# Lab notebook: a nanobody against a Bacillaceae PepSY domain-containing protein

The target was a PepSY domain-containing protein from Bacillaceae, possibly a single domain of it. The binder was a nanobody of 118 residues.

Target sequence: MQIGTRIIYNPYTGYVLNNSLYQMEGALRDDLRPDKIEFIDLPYGYNENHFDTAIEYHVDVETKTIVVDAYIDPETGEIVYNNTAKP

Starting binder sequence: QVQLQESGGGLVQAGGSLRLSCAASGYISSKFINGWYRQAPGKEREFVAAIDPNGGTDYADSVKGRFTISRDNAKNTVYLQMNSLKPEDTAVYYCAARSPLSGRWPYWGQGTQVTVSS

Folding the sequences together gives this model.
């Protein structure tokens, strides 16, 4: 059986929580512990928009879809920022 | 020019120790999950250990307590300390890296041979 990624996120801001639910020290950012969470399920093998190499991402709360904001270029090793809204 | 390069493999007696290194380029050591897989002759490649960007670690049951994964971000290097080696640990060891949210490993090294003699 093949199981895709479940993305857990802040439904107010779109912040992805998958790697932010550990115990921690320091100041807590407002968007890390909202009073509710939501999730979306990605299919097994999902790799739209360089998802396999993504380093920054969020959920578009209107469409409830994962958006890749930055990824590492496999050929150069440099960070590529997606121009999702900025001409 | 994204490259993962393993080193430190070799022949070691059962009960011995070996430390593997994986030199990474770019932001891979600090931003990705970095891990080790191994493949013995005639077997499928199997997971050994991983370390995430926050320092969280995971190990295959067969190596827990004997192997330790660690990372030095200043050197862009991931290590696998292998103690109490057994002949069944004999394999080609590969380092790999992936995004924290992806289940696929787009970056792989060439592999380094570890042979444990009895």
């Amino acid at each position: 059986m093949q199981i895709g990624t479940r993305i857990i996120y802040n439904p107010y801001t779109g912040y992805v929580l998958n790697n932010s639910l550990y115990q921690m020290e320091g100041a807590l950012r407002d968007d890390l512990r909202p009073d509710k969470i939501e999730f979306i399920d990605l299919p097994y093998g999902y790799n739209e928009n360089h998802f396999d190499t993504a380093i920054e991402y969020h959920v578009d709360v209107e469409t409830k879809t994962i958006v890749v904001d930055a990824y590492i270029d496999p050929e150069t090793g440099e960070i590529v920022y997606n121009n999702t809204a900025k001409p | 020019q994204v490259q993962l390069q393993e080193s430190g493999g070799g022949l070691v007696q059962a009960g011995g120790s070996l430390r593997l290194s994986c030199a990474a380029s770019g932001y891979i050591s600090s931003k990705f999950i970095n891990g080790w897989y191994r493949q013995a002759p005639g077997k499928e490649r199997e997971f050994v250990a991983a370390i995430d960007p926050n320092g969280g670690t995971d190990y295959a049951d067969s190596v827990k307590g004997r192997f330790t994964i660690s990372r030095d971000n200043a050197k862009n290097t991931v290590y696998l300390q292998m103690n109490s080696l057994k002949p069944e640990d004999t394999a080609v060891y590969y380092c790999a890296a992936r995004s924290p949210l992806s289940g696929r490993w787009p970056y792989w090294g060439q592999g380094t041979q570890v042979t444990v003699s009895s």

The site posed a mixed chemical problem. Its strands carried nonpolar target residues, among them Ile7, Ile55, Ile72 and Ile79, along with Tyr57. The loops beside them were more polar, with Asn18, Asn19, Asn47, Asp52 and Thr53. A binder had to cover the greasy surface while satisfying the polar groups around it. Each effect reported here rests on how a structure prediction model scored the interface, so structures and outcomes alike are computed, not measured.

Each variant was built on the best design so far, and its substitutions were kept only if it became the new best.

## 1. F32Q and Y107K

So here's the deal with the F32Q, Y107K variant: it was predicted to bind the target worse than the starting design, and it was not carried forward. Phe32 sits in CDR1 of the binder and Tyr107 in CDR3. The substitutions replaced two aromatic side chains with a polar amide and a positively charged chain. Neither the old nor the new residues could be placed reliably against the target, so contacts don't explain the drop, and the two effects can't be separated.

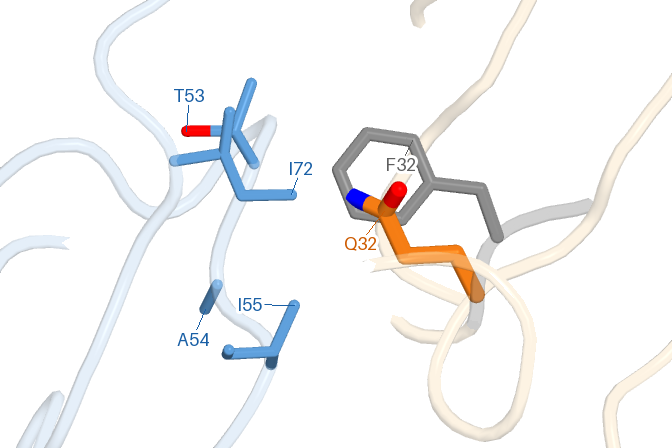
Close-up of F32Q, with the old side chain in gray, the new one in orange, and target residues Thr53, Ala54, Ile55 and Ile72 in blue. Each close-up shows one of several predicted models, with close polar atoms joined by dashes; the text follows the consensus of the predictions, so the two can differ.

## 2. S99N

Entry S99N — predicted effect: favorable for binding. This variant became the best design so far. Ser99, in the binder's CDR3, had no reliably modelled contact. In its place, the Asn99 side chain formed a hydrogen bond to the backbone of the target's Phe51. Asparagine is longer than serine and ends in an amide, which probably helped it reach that polar backbone.

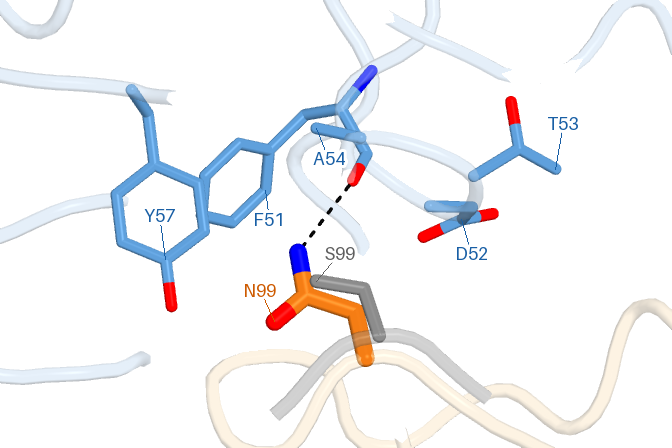
Close-up of S99N near target residues Phe51, Asp52, Thr53, Ala54 and Tyr57.

## 3. N54G and N99S

Carrying N54G and N99S, the binder was predicted to be impaired in binding relative to the best design so far, which stayed in place. In CDR2, the Asn54 side chain had been hydrogen-bonded to the backbone of the target's Asn19. In CDR3, Asn99 had held the backbone of Phe51. Neither replacement kept a dependable contact. Glycine has no side chain to offer, and serine's is short, so losing both polar links may explain the result. The pair doesn't show which loss mattered more.

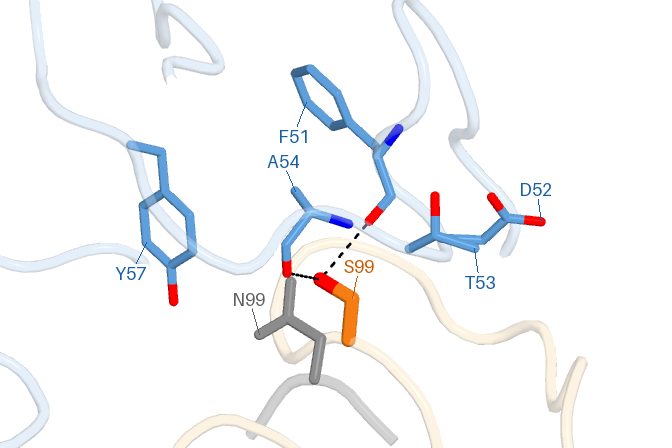
Close-up of N99S near target residues Phe51, Asp52, Thr53, Ala54 and Tyr57.

## 4. L101R

With L101R present, the binder's hold on the target was predicted to loosen by a large margin, and the best design so far was kept. Leu101, in CDR3, had lain against the target's Ile7, Asn18, Phe51 and Tyr57, while its backbone hydrogen-bonded to Thr5. None of this was reliably modelled with Arg101. A likely reason is that a charged side chain is poorly suited to a largely nonpolar pocket.

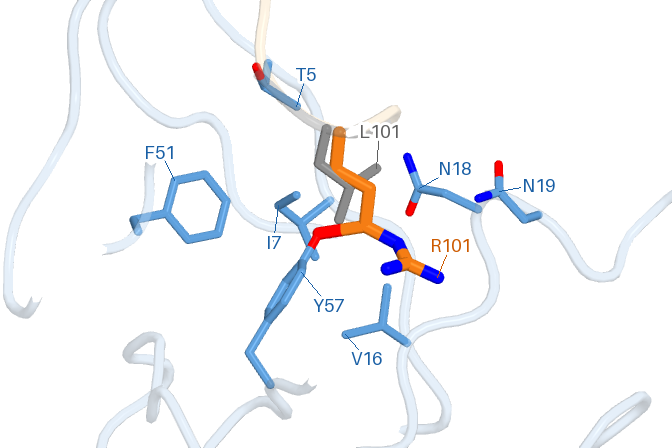
Close-up of L101R near target residues Thr5, Ile7, Val16, Asn18, Asn19, Phe51 and Tyr57.

## 5. S102Y

Annotation for S102Y: predicted affinity-neutral. It scored about the same as the best design so far and was not carried forward. Ser102, in CDR3, had hydrogen-bonded to the target's Asp52. Tyr102 instead rested against Asn47 and Asp52. Elsewhere in the loop, Arg104 lost its contact with Asp52, and Pro106 lost its contact with Thr53. The larger ring's new surface contact may simply have offset these losses.

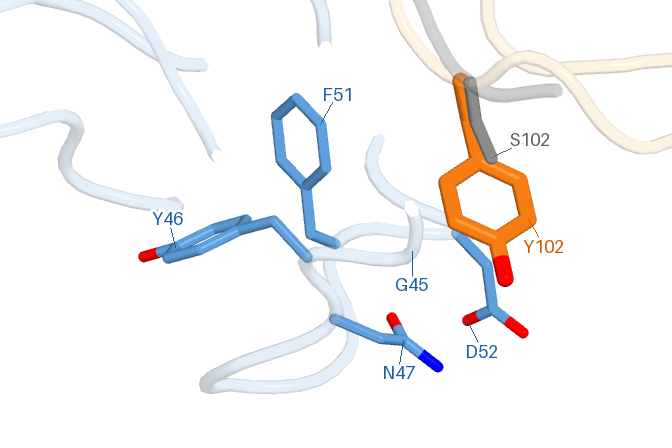
Close-up of S102Y near target residues Gly45, Tyr46, Asn47, Phe51 and Asp52.

## 6. Y27I and N99Y

So here's the deal with the Y27I, N99Y variant: it was predicted to bind the target far worse, and the best design so far stayed. Tyr27, in CDR1, had covered the target's Ile55 and Ile79, and Asn99 had hydrogen-bonded to the Phe51 backbone. Neither contact survived in a dependable form. Tyrosine at 99 is much bulkier than asparagine and has no amide, which may have cost that bond. The share due to Y27I remains unknown.

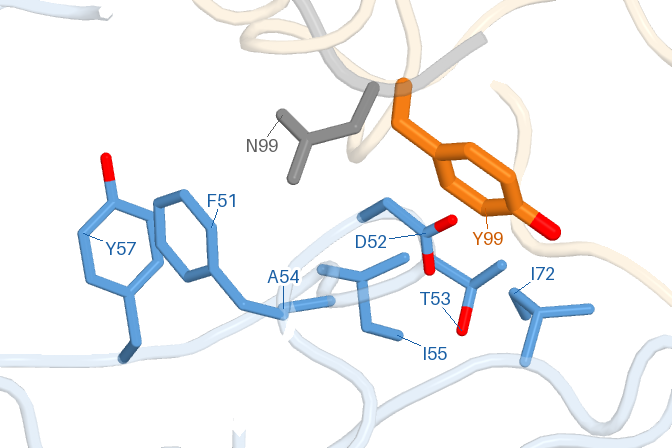
Close-up of N99Y near target residues Phe51, Asp52, Thr53, Ala54, Ile55, Tyr57 and Ile72.

## 7. F32A

Entry F32A — predicted effect: unfavorable for binding. The best design so far was retained. The Phe32 ring in CDR1 had pressed against the target's Thr53 and Ile55. Ala32 had no reliably placed contact. Its single methyl group is probably too small to cover the surface that the ring had covered.

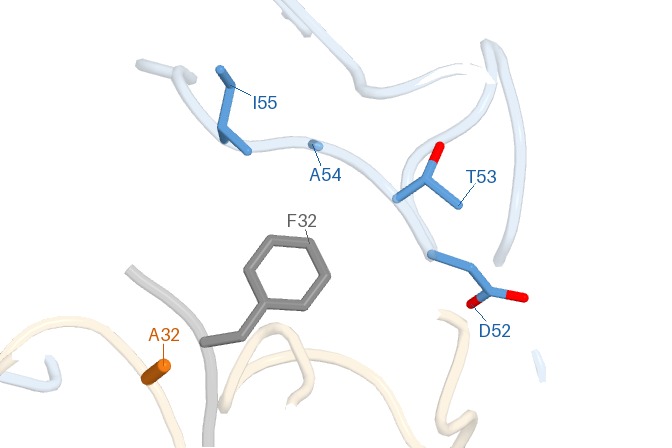
Close-up of F32A near target residues Asp52, Thr53, Ala54 and Ile55.

## 8. F32I and N99D

Carrying F32I and N99D, the binder was predicted to be greatly impaired in binding relative to the best design so far, so neither substitution was kept. The contacts of Phe32 with Thr53 and Ile55 were lost, as was the Asn99 hydrogen bond to the Phe51 backbone. Aspartate is close to asparagine in size but negatively charged, a probable handicap beside the target's own Asp52. Isoleucine also gave up the aromatic ring at 32, and the two effects came mixed.

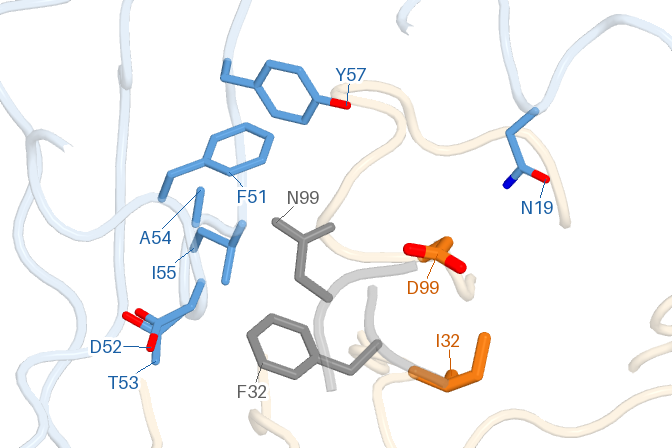
Close-up of F32I and N99D near target residues Asn19, Phe51, Asp52, Thr53, Ala54, Ile55 and Tyr57.

## 9. K31Y

With K31Y present, the binder's hold on the target was predicted to stay about the same, and the best design so far was unchanged. Lys31, in CDR1, had touched the target's Ile55 and formed a salt bridge with Glu56. Tyr31 kept the Ile55 contact but not the salt bridge, and neighboring Tyr27 lost its own contact with Ile55. The near-equal result suggests that the charge pair added little overall.

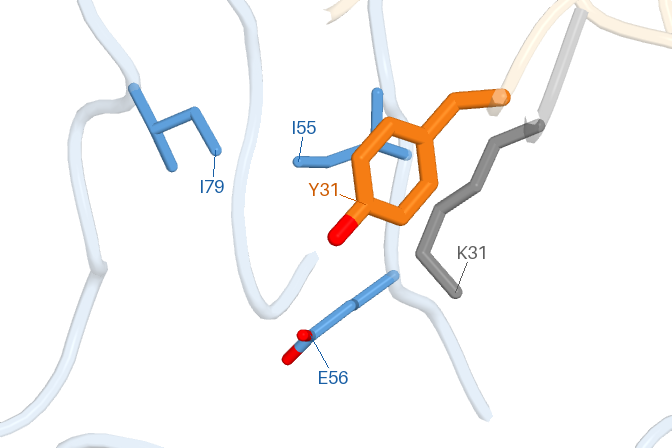
Close-up of K31Y near target residues Ile55, Glu56 and Ile79.

## 10. Y27W and N99K

Annotation for Y27W and N99K: predicted strongly affinity-reducing. The best design so far was kept. Tyr27 had covered Ile55 and Ile79 on the target, and Asn99 had held the Phe51 backbone. Neither new side chain was placed with confidence. Lysine swaps the neutral amide at 99 for a long charged chain, which probably fits this spot poorly. The variant doesn't reveal how much Trp27 contributed.

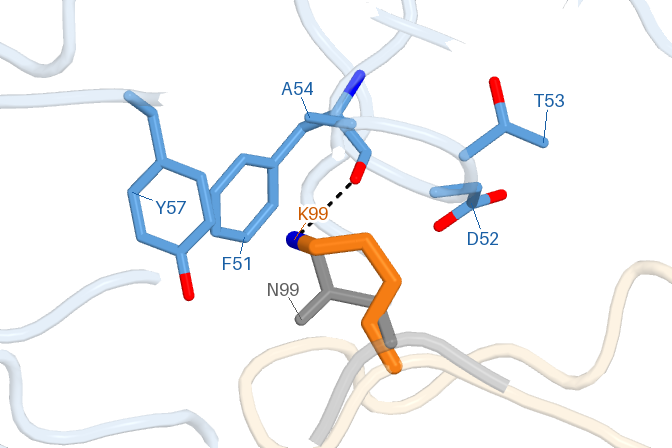
Close-up of N99K near target residues Phe51, Asp52, Thr53, Ala54 and Tyr57.

## 11. Y107L

So here's the deal with the Y107L variant: it was predicted to bind the target better, and it became the best design so far. Tyr107, in CDR3, had touched the target's Thr53 and Ile72, and its side chain had hydrogen-bonded to the Ile72 backbone. Leu107 kept only the Thr53 contact. Elsewhere, Asn99 gained a backbone-to-backbone hydrogen bond with Asp52, and Ser102 settled against Asp52. The gain may therefore owe more to the rest of CDR3 than to position 107 itself.

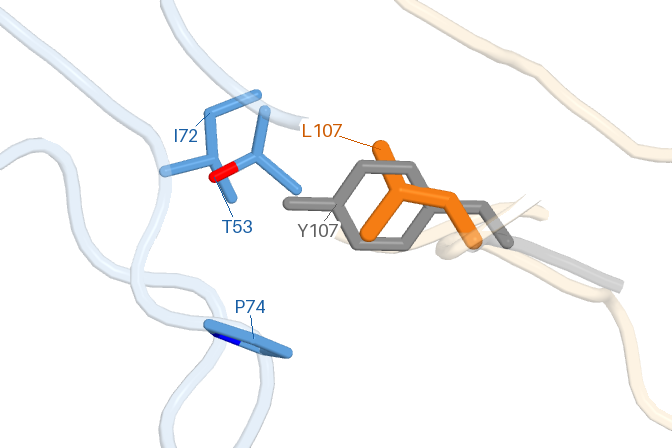
Close-up of Y107L near target residues Thr53, Ile72 and Pro74.

## 12. N99S

Entry N99S — predicted effect: highly unfavorable for binding. The best design so far stayed. Asn99 now held the target in two ways: its side chain bonded to the Phe51 backbone, and its own backbone bonded to that of Asp52, which it also touched. With Ser99, no dependable contact remained. This substitution was made alone, so the loss traces to position 99, probably because serine is too short to replace the amide.

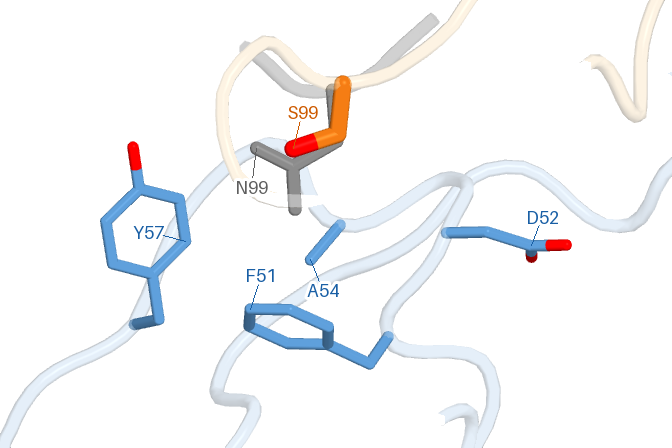
Close-up of N99S near target residues Phe51, Asp52, Ala54 and Tyr57.

## 13. F32I and L101G

Carrying F32I and L101G, the binder was predicted to be far weaker than the best design so far, which was retained. Phe32 had covered Thr53, Ala54, Ile55 and Ile72 on the target. Leu101 had filled the pocket formed by Thr5, Ile7, Asn18, Phe51 and Tyr57, with a backbone hydrogen bond to Thr5. Both sets of contacts were lost. Glycine leaves nothing to fill a nonpolar pocket, a plausible part of the cause, though F32I may have contributed too.

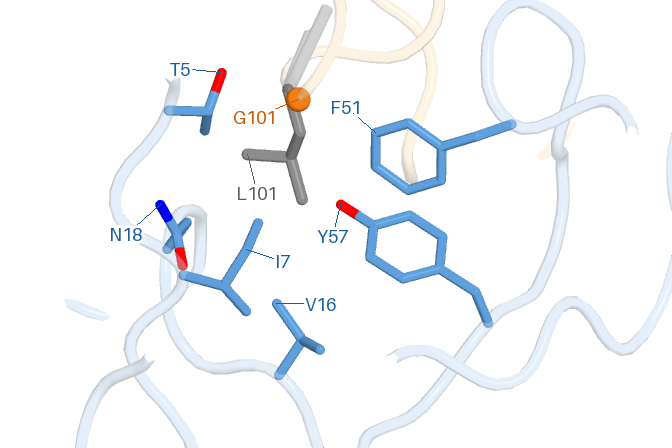
Close-up of L101G near target residues Thr5, Ile7, Val16, Asn18, Phe51 and Tyr57.

## 14. Y27W and P100Q

With Y27W and P100Q present, the binder's hold on the target was predicted to loosen, and the best design so far remained. Trp27 kept the contact with the target's Ile55 but lost the one with Ile79. In CDR3, Pro100 and Gln100 each made only a marginal contact with Asn19. The lost Ile79 contact may have contributed, but the pair can't assign the blame.

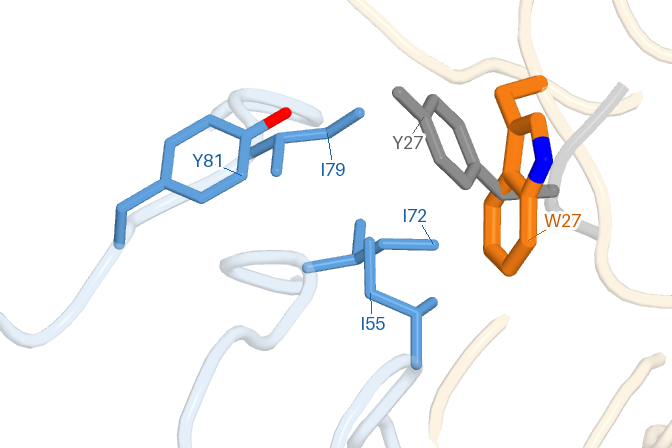
Close-up of Y27W near target residues Ile55, Ile72, Ile79 and Tyr81.

## 15. G103S and P106A

Annotation for G103S and P106A: predicted affinity-enhancing. This variant became the best design so far. Both positions lie in CDR3. Gly103 had no lasting contact, while Ser103 touched the target's Tyr44. Pro106 had touched Asp52 and Thr53; Ala106 kept only Asp52. Elsewhere, framework residue Gln3 reached Ile72 and the Gly77 backbone, and Arg104 hydrogen-bonded to the Gly45 backbone. Asn99 lost its contacts with Asp52. The added polar contacts may outweigh that loss, but credit can't be divided between the two substitutions.

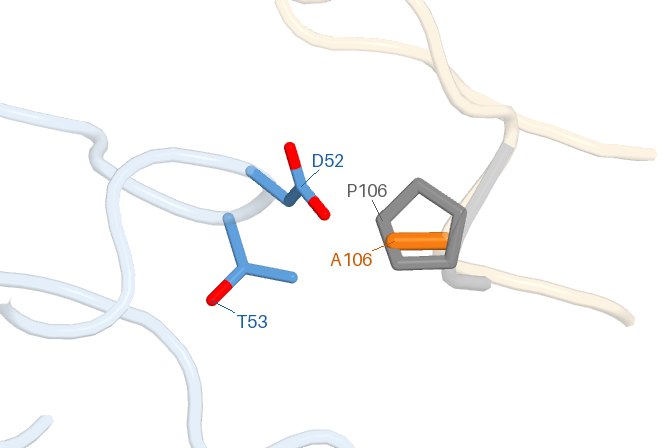
Close-up of P106A near target residues Asp52 and Thr53.

## 16. F32Y and S102G

So here's the deal with the F32Y, S102G variant: it was predicted to bind the target better, and it became the best design so far. Phe32 had covered Thr53 and Ile55. Tyr32 stayed against Thr53, and its side chain hydrogen-bonded to the backbone of Thr53 and Ala54. Ser102 had bonded to Asp52, whereas Gly102 made only marginal contacts. In the framework, Val2 gained contacts with Ile72, Ile79 and Gly77 as Gln3 lost its own. Tyrosine's hydroxyl, absent from phenylalanine, probably helped, but S102G may have contributed as well.

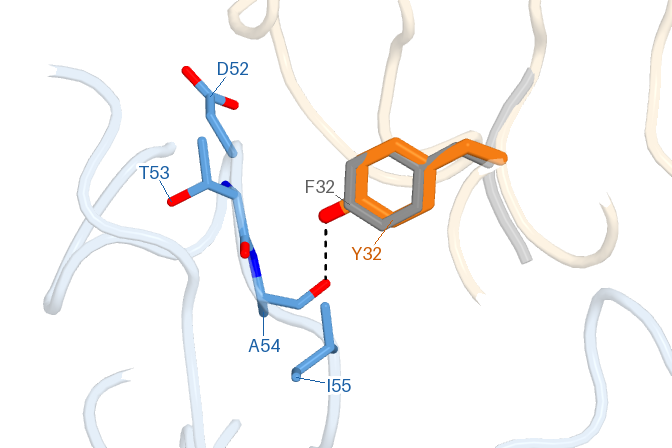
Close-up of F32Y near target residues Asp52, Thr53, Ala54 and Ile55.

## The overall best design

The last variant was the overall best, predicted to bind far better than the start. It carried F32Y, S99N, S102G, G103S, P106A and Y107L, and its interface was modelled with confidence.

Final binder sequence: QVQLQESGGGLVQAGGSLRLSCAASGYISSKYINGWYRQAPGKEREFVAAIDPNGGTDYADSVKGRFTISRDNAKNTVYLQMNSLKPEDTAVYYCAARNPLGSRWALWGQGTQVTVSS

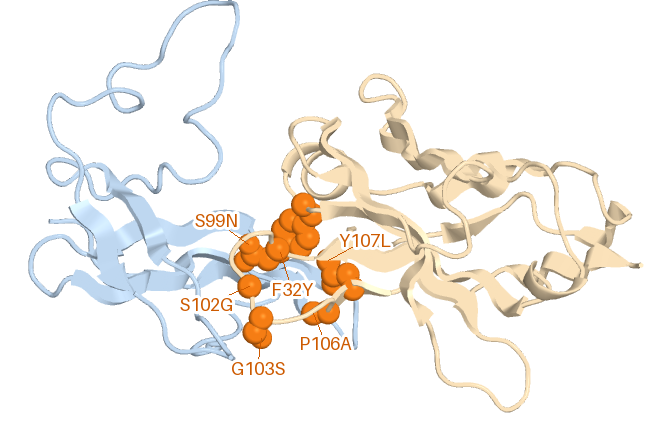
The whole final complex, with the target in pale blue, the binder in pale orange, and the side chains that differ from the start as orange spheres.

## What this target wants from a binder

The predictions favor a CDR3 that combines one greasy anchor with precise polar contacts. Position 101 calls for a nonpolar side chain such as leucine, to fill the pocket around the target's Ile7, Phe51 and Tyr57. Arginine there was strongly disfavored, and glycine fared badly alongside F32I. Position 99 calls for asparagine, which reaches the Phe51 backbone. Serine alone was far worse, and tyrosine, aspartate and lysine all appeared in much weaker variants, though each with a second substitution.

In CDR1, position 32 favors an aromatic ring. Alanine alone was worse, and tyrosine looks best, with the caution that it arrived with S102G. Tyr27 is worth keeping for its contact with Ile55, although its replacements were never tested alone. Position 31 tolerated either lysine or tyrosine.

At 107, leucine was favored over tyrosine and suits the nonpolar surface near Ile72 and Pro74. Around the target's acidic Asp52, the final model used Ser103 for hydrogen bonds and Arg104 for a salt bridge; Arg104 itself was never varied. The main things to avoid are charge or empty space at 101, a poorly matched side chain at 99, and loss of the ring at 32.